Reading a nanobody interface one side chain at a time

An isoleucine sits among the acidic side chains of a helical surface, a small oily spot in charged surroundings. That surface belongs to our target, a DUF1488 domain-containing protein from Shewanellaceae, and the binder is a 125-residue nanobody. All structures and outcomes here are computed predictions about the interface, not measurements.

Target sequence: MYSFGVVMNQSIIFIDDIEWAEQEQAVTLKAQLQGMLIPCKITLSKLNEIYQLSITTEKEALELAEHKRFDLENIFEELIEKEAMDEQGVVLFS

Starting binder: EVQLVESGGGLVQPGGSLRLSCAASRFRFLSYNMYWVRQAPGKGLEWVSEISAFNGGTKYPDSVKGRFTISRDNAKNTLYLQMNSLRPEDTAVYYCAALFIGTPLNYETLEFDYRGQGTLVTVSS

This is the structural model for those sequences.
């Protein structure tokens, strides 16, 4: 159960290194809110769409995500605040 | 609550110029594609310009291309529209609008996550 009921002094922090999720073809960031871990995934196809690129590999996706980490964190903070987690507590931006 | 506040409208003669501003607050401006849309008297909404959140890319319909320039200042959370070579058909209420970068704009419906109250531009002799 995810709760955003007390947001005034809560912050979302991103922990660990950015990882690749082969099954989803997605870059994964890990957010933490109130001790709760929220995996945040963005597909390679969505990265290509928003940055107008034609990257095709895990390595390219991870390098882009590291370079654009601030952008991605802002996206996922917004999605978490809008409660866009699925039934498994994962935010997928695809 | 989110606010988008337009300013800079007014009365101008054909051939003149105006610069519109839109002050944005209380949302993550950096994660939003920003737009100008307008509504002429008795007409529906018309898309006027678009600037992407992440790549800075801009788009314009043929009716304004070459005369209007959209820009954004992310440090000031401010969107701009420079309008040059104004024509009487540019007369309209101009609205600042926003869509989260994950939401594609439907150019037929022109529905946005946020839209301001508008600023009136009148181009007349």
């Amino acid at each position: 159960m995810y709760s955003f009921g007390v947001v005034m002094n809560q912050s979302i922090i991103f922990i660990d290194d950015i990882e690749w999720a082969e099954q989803e073809q997605a870059v994964t960031l890990k957010a933490q809110l109130q001790g709760m871990l929220i995996p945040c995934k963005i597909t390679l196809s969505k990265l290509n769409e928003i940055y107008q690129l034609s990257i095709t590999t895990e390595k390219e996706a991870l390098e882009l995500a590291e370079h654009k980490r601030f952008d991605l964190e802002n996206i996922f903070e917004e999605l978490i605040e809008k409660e866009a987690m699925d039934e498994q507590g994962v935010v997928l931006f695809s | 609550e989110v606010q988008l506040v337009e300013s800079g409208g007014g009365l101008v003669q054909p051939g003149g110029s105006l610069r519109l501003s839109c002050a944005a607050s209380r949302f993550r401006f950096l994660s939003y594609n920003m737009y100008w849309v307008r509504q002429a008297p008795g007409k529906g909404l018309e898309w006027v310009s678009e600037i992407s959140a992440f790549n800075g890319g801009t788009k314009y319909p043929d009716s304004v291309k070459g005369r209007f320039t959209i820009s954004r200042d992310n440090a000031k959370n401010t969107l701009y529209l420079q309008m040059n070579s104004l024509r009487p058909e540019d007369t309209a209420v101009y609205y600042c609008a926003a869509l989260f970068i994950g939401t594609p704009l439907n150019y037929e419906t022109l529905e946005f996550d946020y839209r301001g109250q508008g600023t009136l531009v009148t181009v007349s002799s």

Numbering runs sequentially along each chain, with no antibody scheme. The target's isoleucine is I75, and its acidic neighbours are D71, E77, E78 and E81. The binder faces them with its loops CDR1, CDR2 and CDR3. Each step alters the incumbent, meaning the best design so far, and is ranked against it.

We begin with L30R in CDR1, where the leucine rests against the target's F70. Honestly, the L30R mutant looks like a large improvement in the prediction. The arginine keeps the F70 contact and adds a salt bridge to target D71. Its long stem probably does the leucine's job while its charged tip reaches the acid. The change is carried forward.

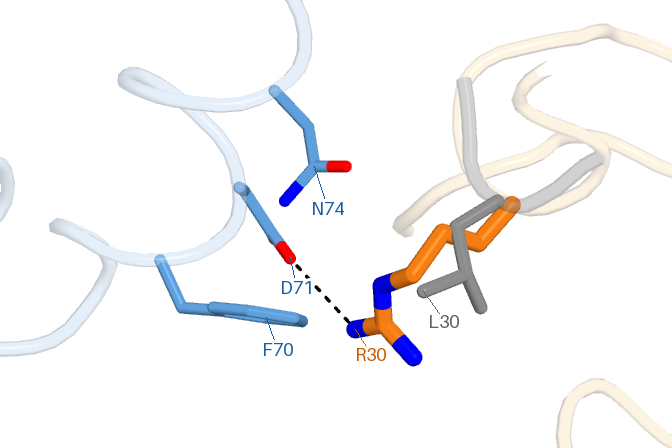
L30R beside target F70, D71 and N74, with the old side chain gray, the new one orange and the target's residues blue. Throughout, dashed lines are the polar contacts of just the one model drawn; the discussion ignores those that don't recur across predictions.

Next is F100K in CDR3, whose phenylalanine lies against target I75, E78, L79 and F93. Against the target, the F100K form is predicted to perform far worse than the incumbent. It has no reliable docked position, so we can only infer that a charged, flexible chain is a poor substitute for a ring on this mostly hydrophobic patch.

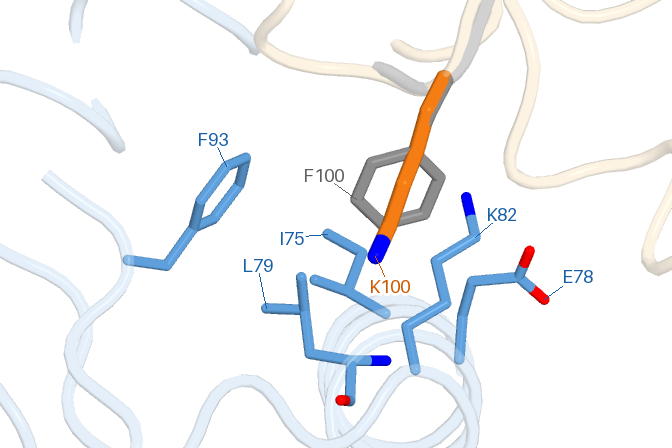
F100K laid onto the earlier design's pose, near target I75, E78, L79, K82 and F93.

R28V+N55M alters two loops. In CDR1, R28 forms salt bridges with target E77, E78 and E81 and touches N74. In CDR2, N55 hydrogen-bonds to the backbone of target I50 and leans on Q52. The variant is predicted to engage the target far less strongly than the incumbent does, and its placement is uncertain. Losing the positive charge is a plausible cause, but this step cannot separate the two changes.

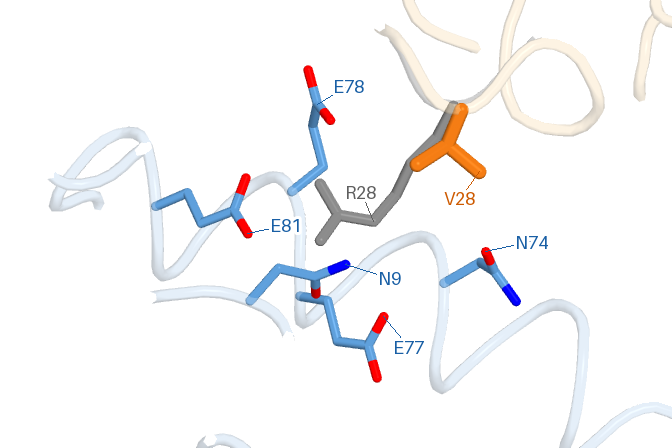
R28V laid onto the earlier design's pose, near target N74, E77, E78 and E81.

S31L replaces a CDR1 serine that only grazes target D71, N74 and I75. In the model, the S31L mutant looks like an improvement. The leucine settles against target N74, I75 and E78, and binder R30 gains a hydrogen bond to N74, although binder Y32 and F100 lose their packing on E78 and I75 respectively. The larger nonpolar side chain likely fills space that serine leaves empty. The incumbent is now L30R+S31L.

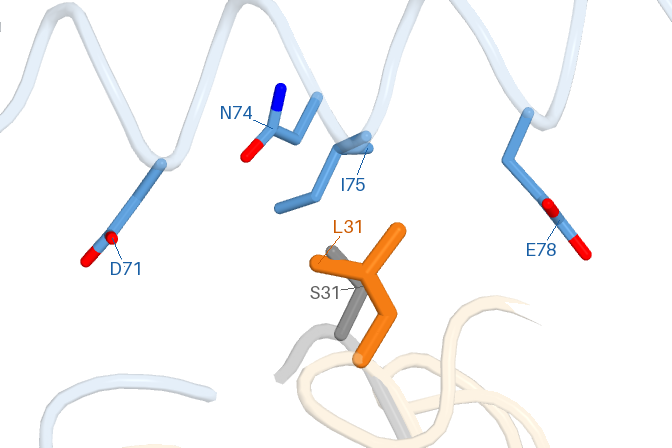
S31L beside target D71, N74, I75 and E78.

I101V trims one carbon from a CDR3 residue that touches target I50 and I75. The I101V form is computed to perform about on a par with the incumbent. Valine reaches the same partners, and binder F100 regains I75, so the extra carbon seems to matter little. The incumbent keeps its isoleucine.

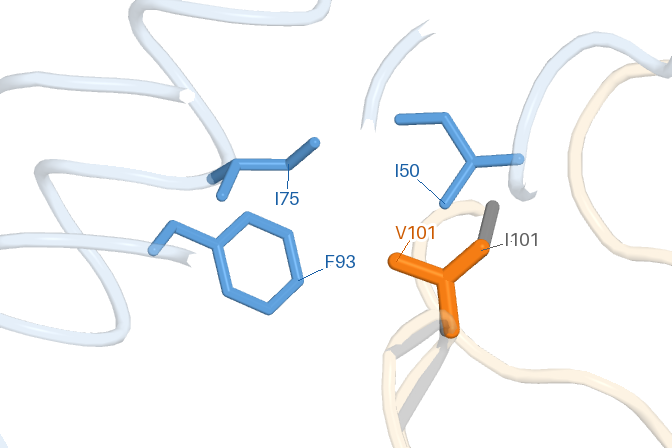
I101V beside target I50, I75 and F93.

Now take R30S+G57I. Binder R30 lies on target F70, pairs with D71 and hydrogen-bonds to N74, while G57 in CDR2 has no lasting contact. This variant is expected to engage the target less strongly than the incumbent. Serine holds none of the arginine's partners. The new isoleucine reaches target Q52, but binder N55 loses its own contact there. The loss at position 30 may outweigh anything gained at 57, though the pair alone cannot show that.

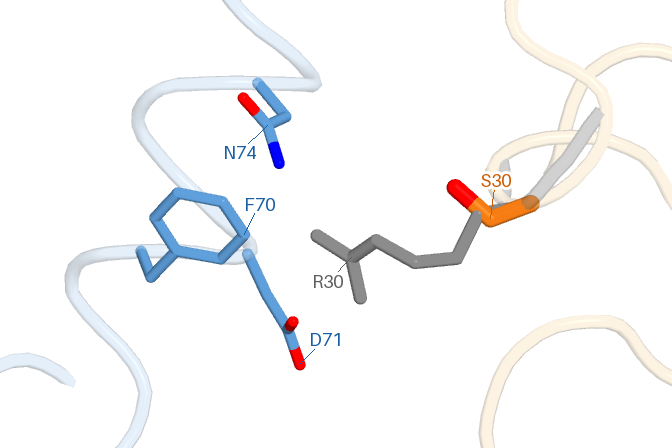
The R30S half of the pair, beside target F70, D71 and N74.

R28N puts a short neutral amide in place of the arginine that pairs with target E77, E78 and E81. Honestly, the modelled R28N mutant looks like a long step backward. No trustworthy arrangement of the complex emerges. Because this change comes alone, it shows that position 28 matters in its own right, presumably for its charge and reach.

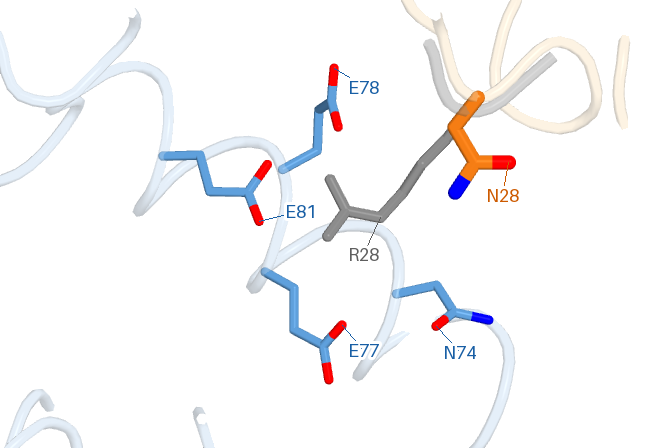
R28N with target N74, E77, E78 and E81.

F54Y adds a hydroxyl to the CDR2 ring that nestles among target I50, Y51, D71 and I75. Against the target, the F54Y form is predicted to perform far worse than the incumbent. Tyrosine retains only Y51, and binder R30 loses target F70 and N74. The spot probably has no good place for a polar hydroxyl, so the ring shifts and disturbs its neighbours.

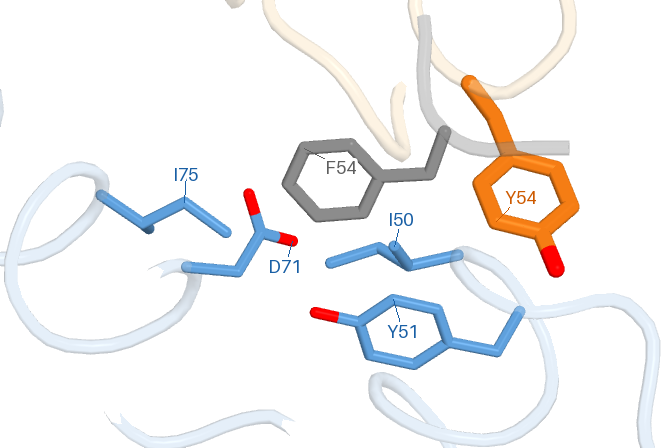
F54Y beside target I50, Y51, D71 and I75.

F54W tries a double ring at the same position, where phenylalanine meets target I50, Y51, D71 and I75. The F54W variant is computed to engage the target much less strongly than the incumbent. It cannot be placed with confidence, so there are no new contacts to read. Together with tyrosine, it suggests a site with little room for anything larger or more polar than phenylalanine.

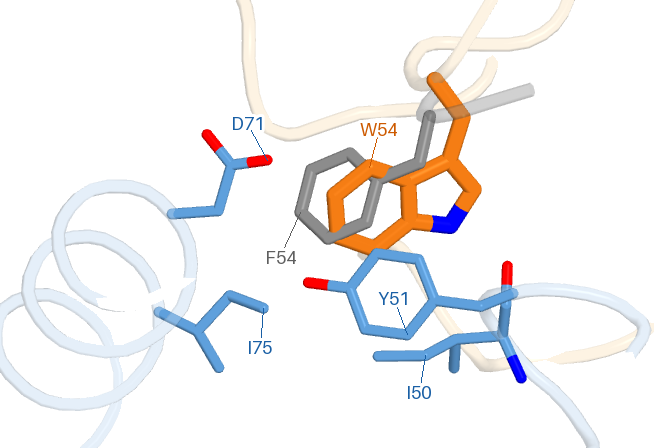
F54W with target I50, Y51, D71 and I75.

F100R swaps the CDR3 ring, now resting on target E78, L79 and F93, for arginine. By prediction, the F100R mutant looks like a serious setback. As with lysine, the binder finds no dependable pose. A nearby glutamate is apparently not enough to make a positive charge welcome among the target's hydrophobic side chains.

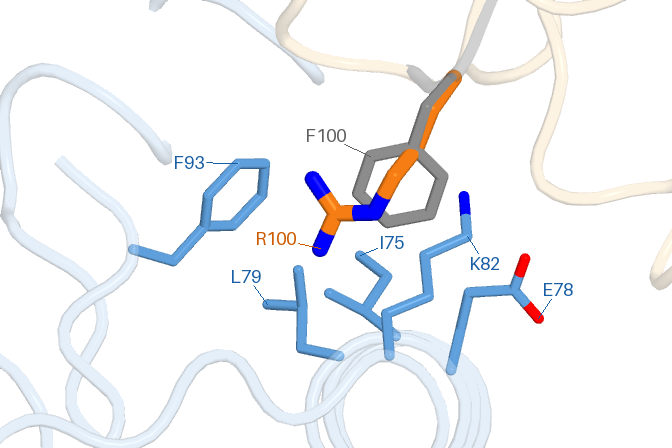
F100R laid onto the earlier design's pose, near target I75, E78, L79, K82 and F93.

R30S now comes by itself, removing the arginine that touches target F70, D71 and N74. The R30S form is modelled as performing worse than the incumbent. Serine again makes no stable contact, and binder F54 and N55 lose target D71 and Q52 respectively. This change is therefore enough to cause a decline without G57I, most likely because serine is short and uncharged.

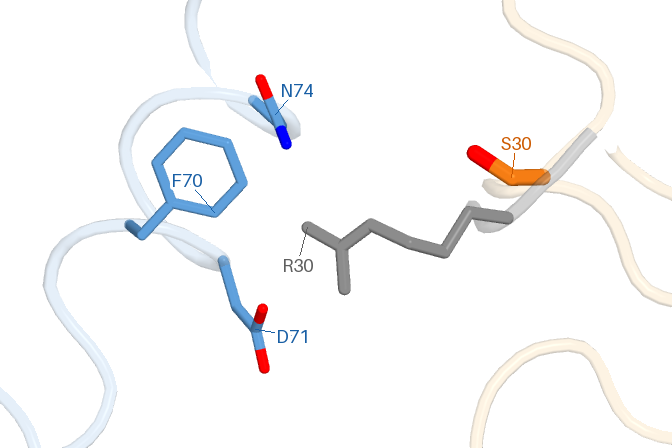
R30S beside target F70, D71 and N74.

L31Y+Y32F changes adjacent CDR1 residues. L31 sits against target N74, I75 and E78, and Y32 hydrogen-bonds to target E78 and K82. The variant is predicted to engage the target far more weakly than the incumbent, and its position is unresolved. Tyrosine may be too bulky at 31, and phenylalanine lacks the hydrogen-bonding hydroxyl at 32. Either or both could be responsible.

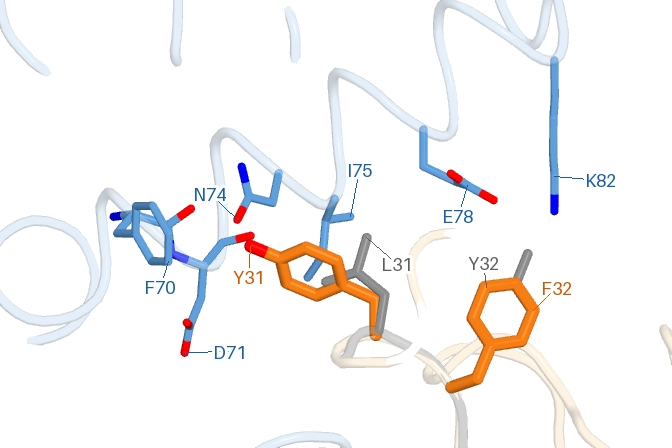
L31Y+Y32F laid onto the earlier design's pose, near target N74, I75, E78 and K82.

G102E gives a side chain to a CDR3 glycine whose backbone hydrogen-bonds to target K46. Honestly, the G102E mutant looks like a big step backward in the model. The glutamate forms no salt bridge with that lysine, and the backbone bond disappears. It lies instead on target F93, which binder I101 now touches and F100 gives up. A side chain here seems to rearrange how the loop sits.

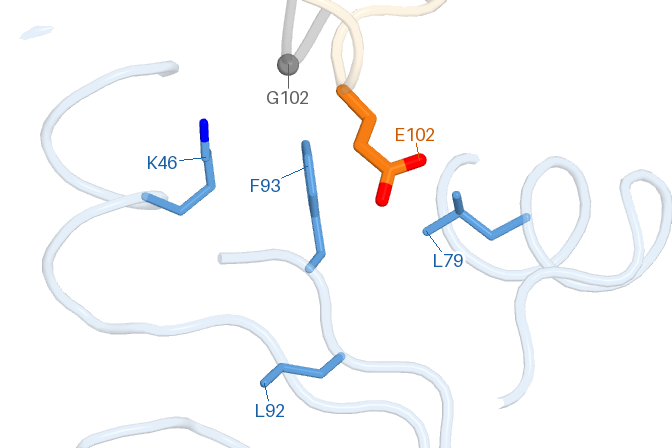
G102E beside target K46, L79, L92 and F93.

R28H places histidine where arginine bridges to target E77, E78 and E81. Against the target, the R28H form is expected to perform far worse than the incumbent. A hydrogen bond to E78 is all that replaces the salt bridges, and binder R30 loses target F70 and N74. Histidine is shorter and mostly neutral, so it fits the same reading as asparagine and valine: this acidic cluster appears to need a long, positive partner.

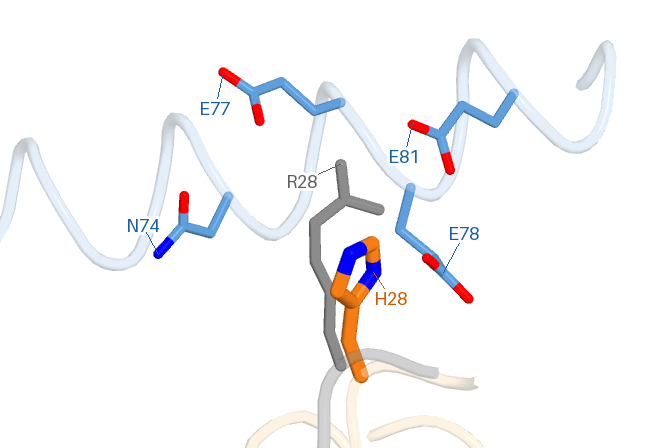
R28H beside target N74, E77, E78 and E81.

F100L exchanges the ring on target E78, L79 and F93 for a branched hydrophobic chain. The F100L variant is predicted to engage the target far less strongly than the incumbent. Leucine holds only L79. Binder D113 gains a salt bridge to target K82, but binder Y32 loses its hydrogen bond there, and R30 loses target F70 and N74. Being hydrophobic is evidently not sufficient, and the breadth of the ring probably matters.

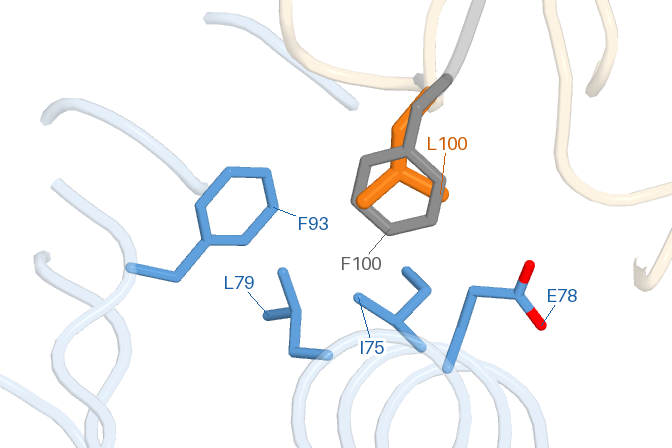
F100L beside target I75, E78, L79 and F93.

R26P+G102N alters a CDR1 arginine with no persistent target contact, along with the glycine whose backbone bonds to target K46. As computed, this mutant looks like a major setback. Proline makes no steady contact either. Asparagine hydrogen-bonds to K46 and touches target F93, but binder R30 loses target F70 and N74, and binder F54 loses D71. The resemblance to G102E points toward crowding at 102, although proline could also distort CDR1.

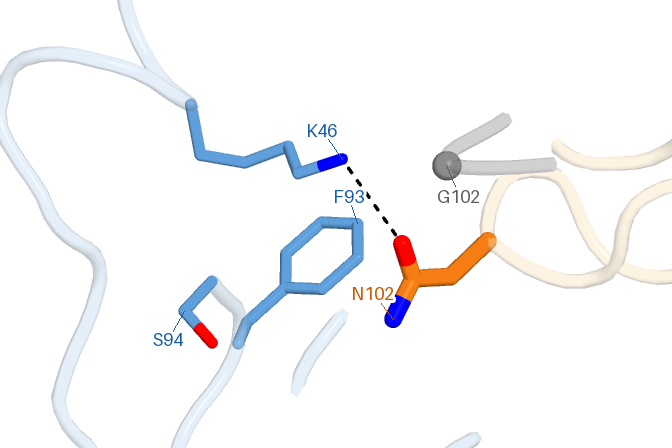
G102N beside target K46, F93 and S94.

S52L+N55T lies wholly in CDR2. The binder's S52 makes no regular contact, and its N55 leans on the target's Q52. The S52L+N55T form is predicted to perform better than the incumbent. Threonine keeps Q52 and adds target Y51, while leucine just brushes Q52. The branched threonine may fit this edge more snugly and leucine may support the loop, but neither can be credited separately. Both changes join the incumbent.

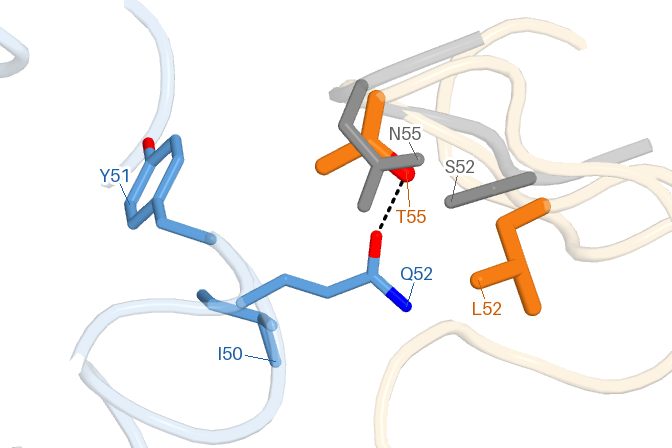
S52L+N55T beside target I50, Y51 and Q52.

F54L puts leucine in place of the ring that contacts target I50, Y51, D71 and I75. The F54L variant is expected to engage the target less strongly than the incumbent. Leucine keeps I50 and Y51 but misses D71 and I75, and binder R30 loses its bond to target N74. The penalty is milder than for tyrosine or tryptophan, which suggests that underfilling this site costs less than overfilling it. Phenylalanine stays.

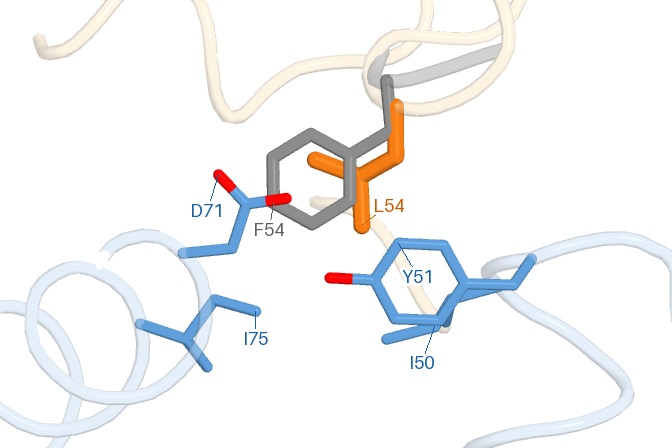
F54L beside target I50, Y51, D71 and I75.

The best design of the series is L30R+S31L+S52L+N55T. It ranks far above the starting binder, and its interface is predicted with confidence.

Final binder: EVQLVESGGGLVQPGGSLRLSCAASRFRFRLYNMYWVRQAPGKGLEWVSEILAFTGGTKYPDSVKGRFTISRDNAKNTLYLQMNSLRPEDTAVYYCAALFIGTPLNYETLEFDYRGQGTLVTVSS

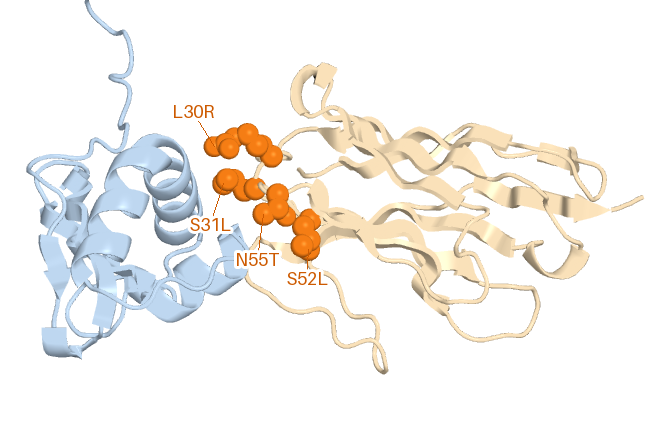
The whole final complex, with the target pale blue, the binder pale orange and the side chains that differ from the start as orange spheres.

What does this target want from a binder? The predictions favor long, positive side chains facing its acids. Binder R28 serves target E77, E78 and E81, while binder R30 pairs with D71 and also meets F70 and N74. Every shorter, neutral residue seen at those positions belongs to a lower-ranked design. Binder Y32 adds hydrogen bonds to target E78 and K82, though its contribution is never tested alone.

Around target I75, the predictions favor closely fitted hydrophobic residues. Phenylalanine is preferred at binder position 54, toward target I50 and Y51, and at position 100, toward target L79 and F93. Leucine does better than serine at 31, and either isoleucine or valine serves at 101. Leucine at 52 and threonine at 55 are favored as a pair, and glycine at 102 lets the binder's backbone meet target K46.

The changes to avoid, by the same predictions, are removing the arginine at 28 or 30, enlarging or shrinking the side chain at 54, putting a charged or smaller residue at 100, and adding bulk at 102.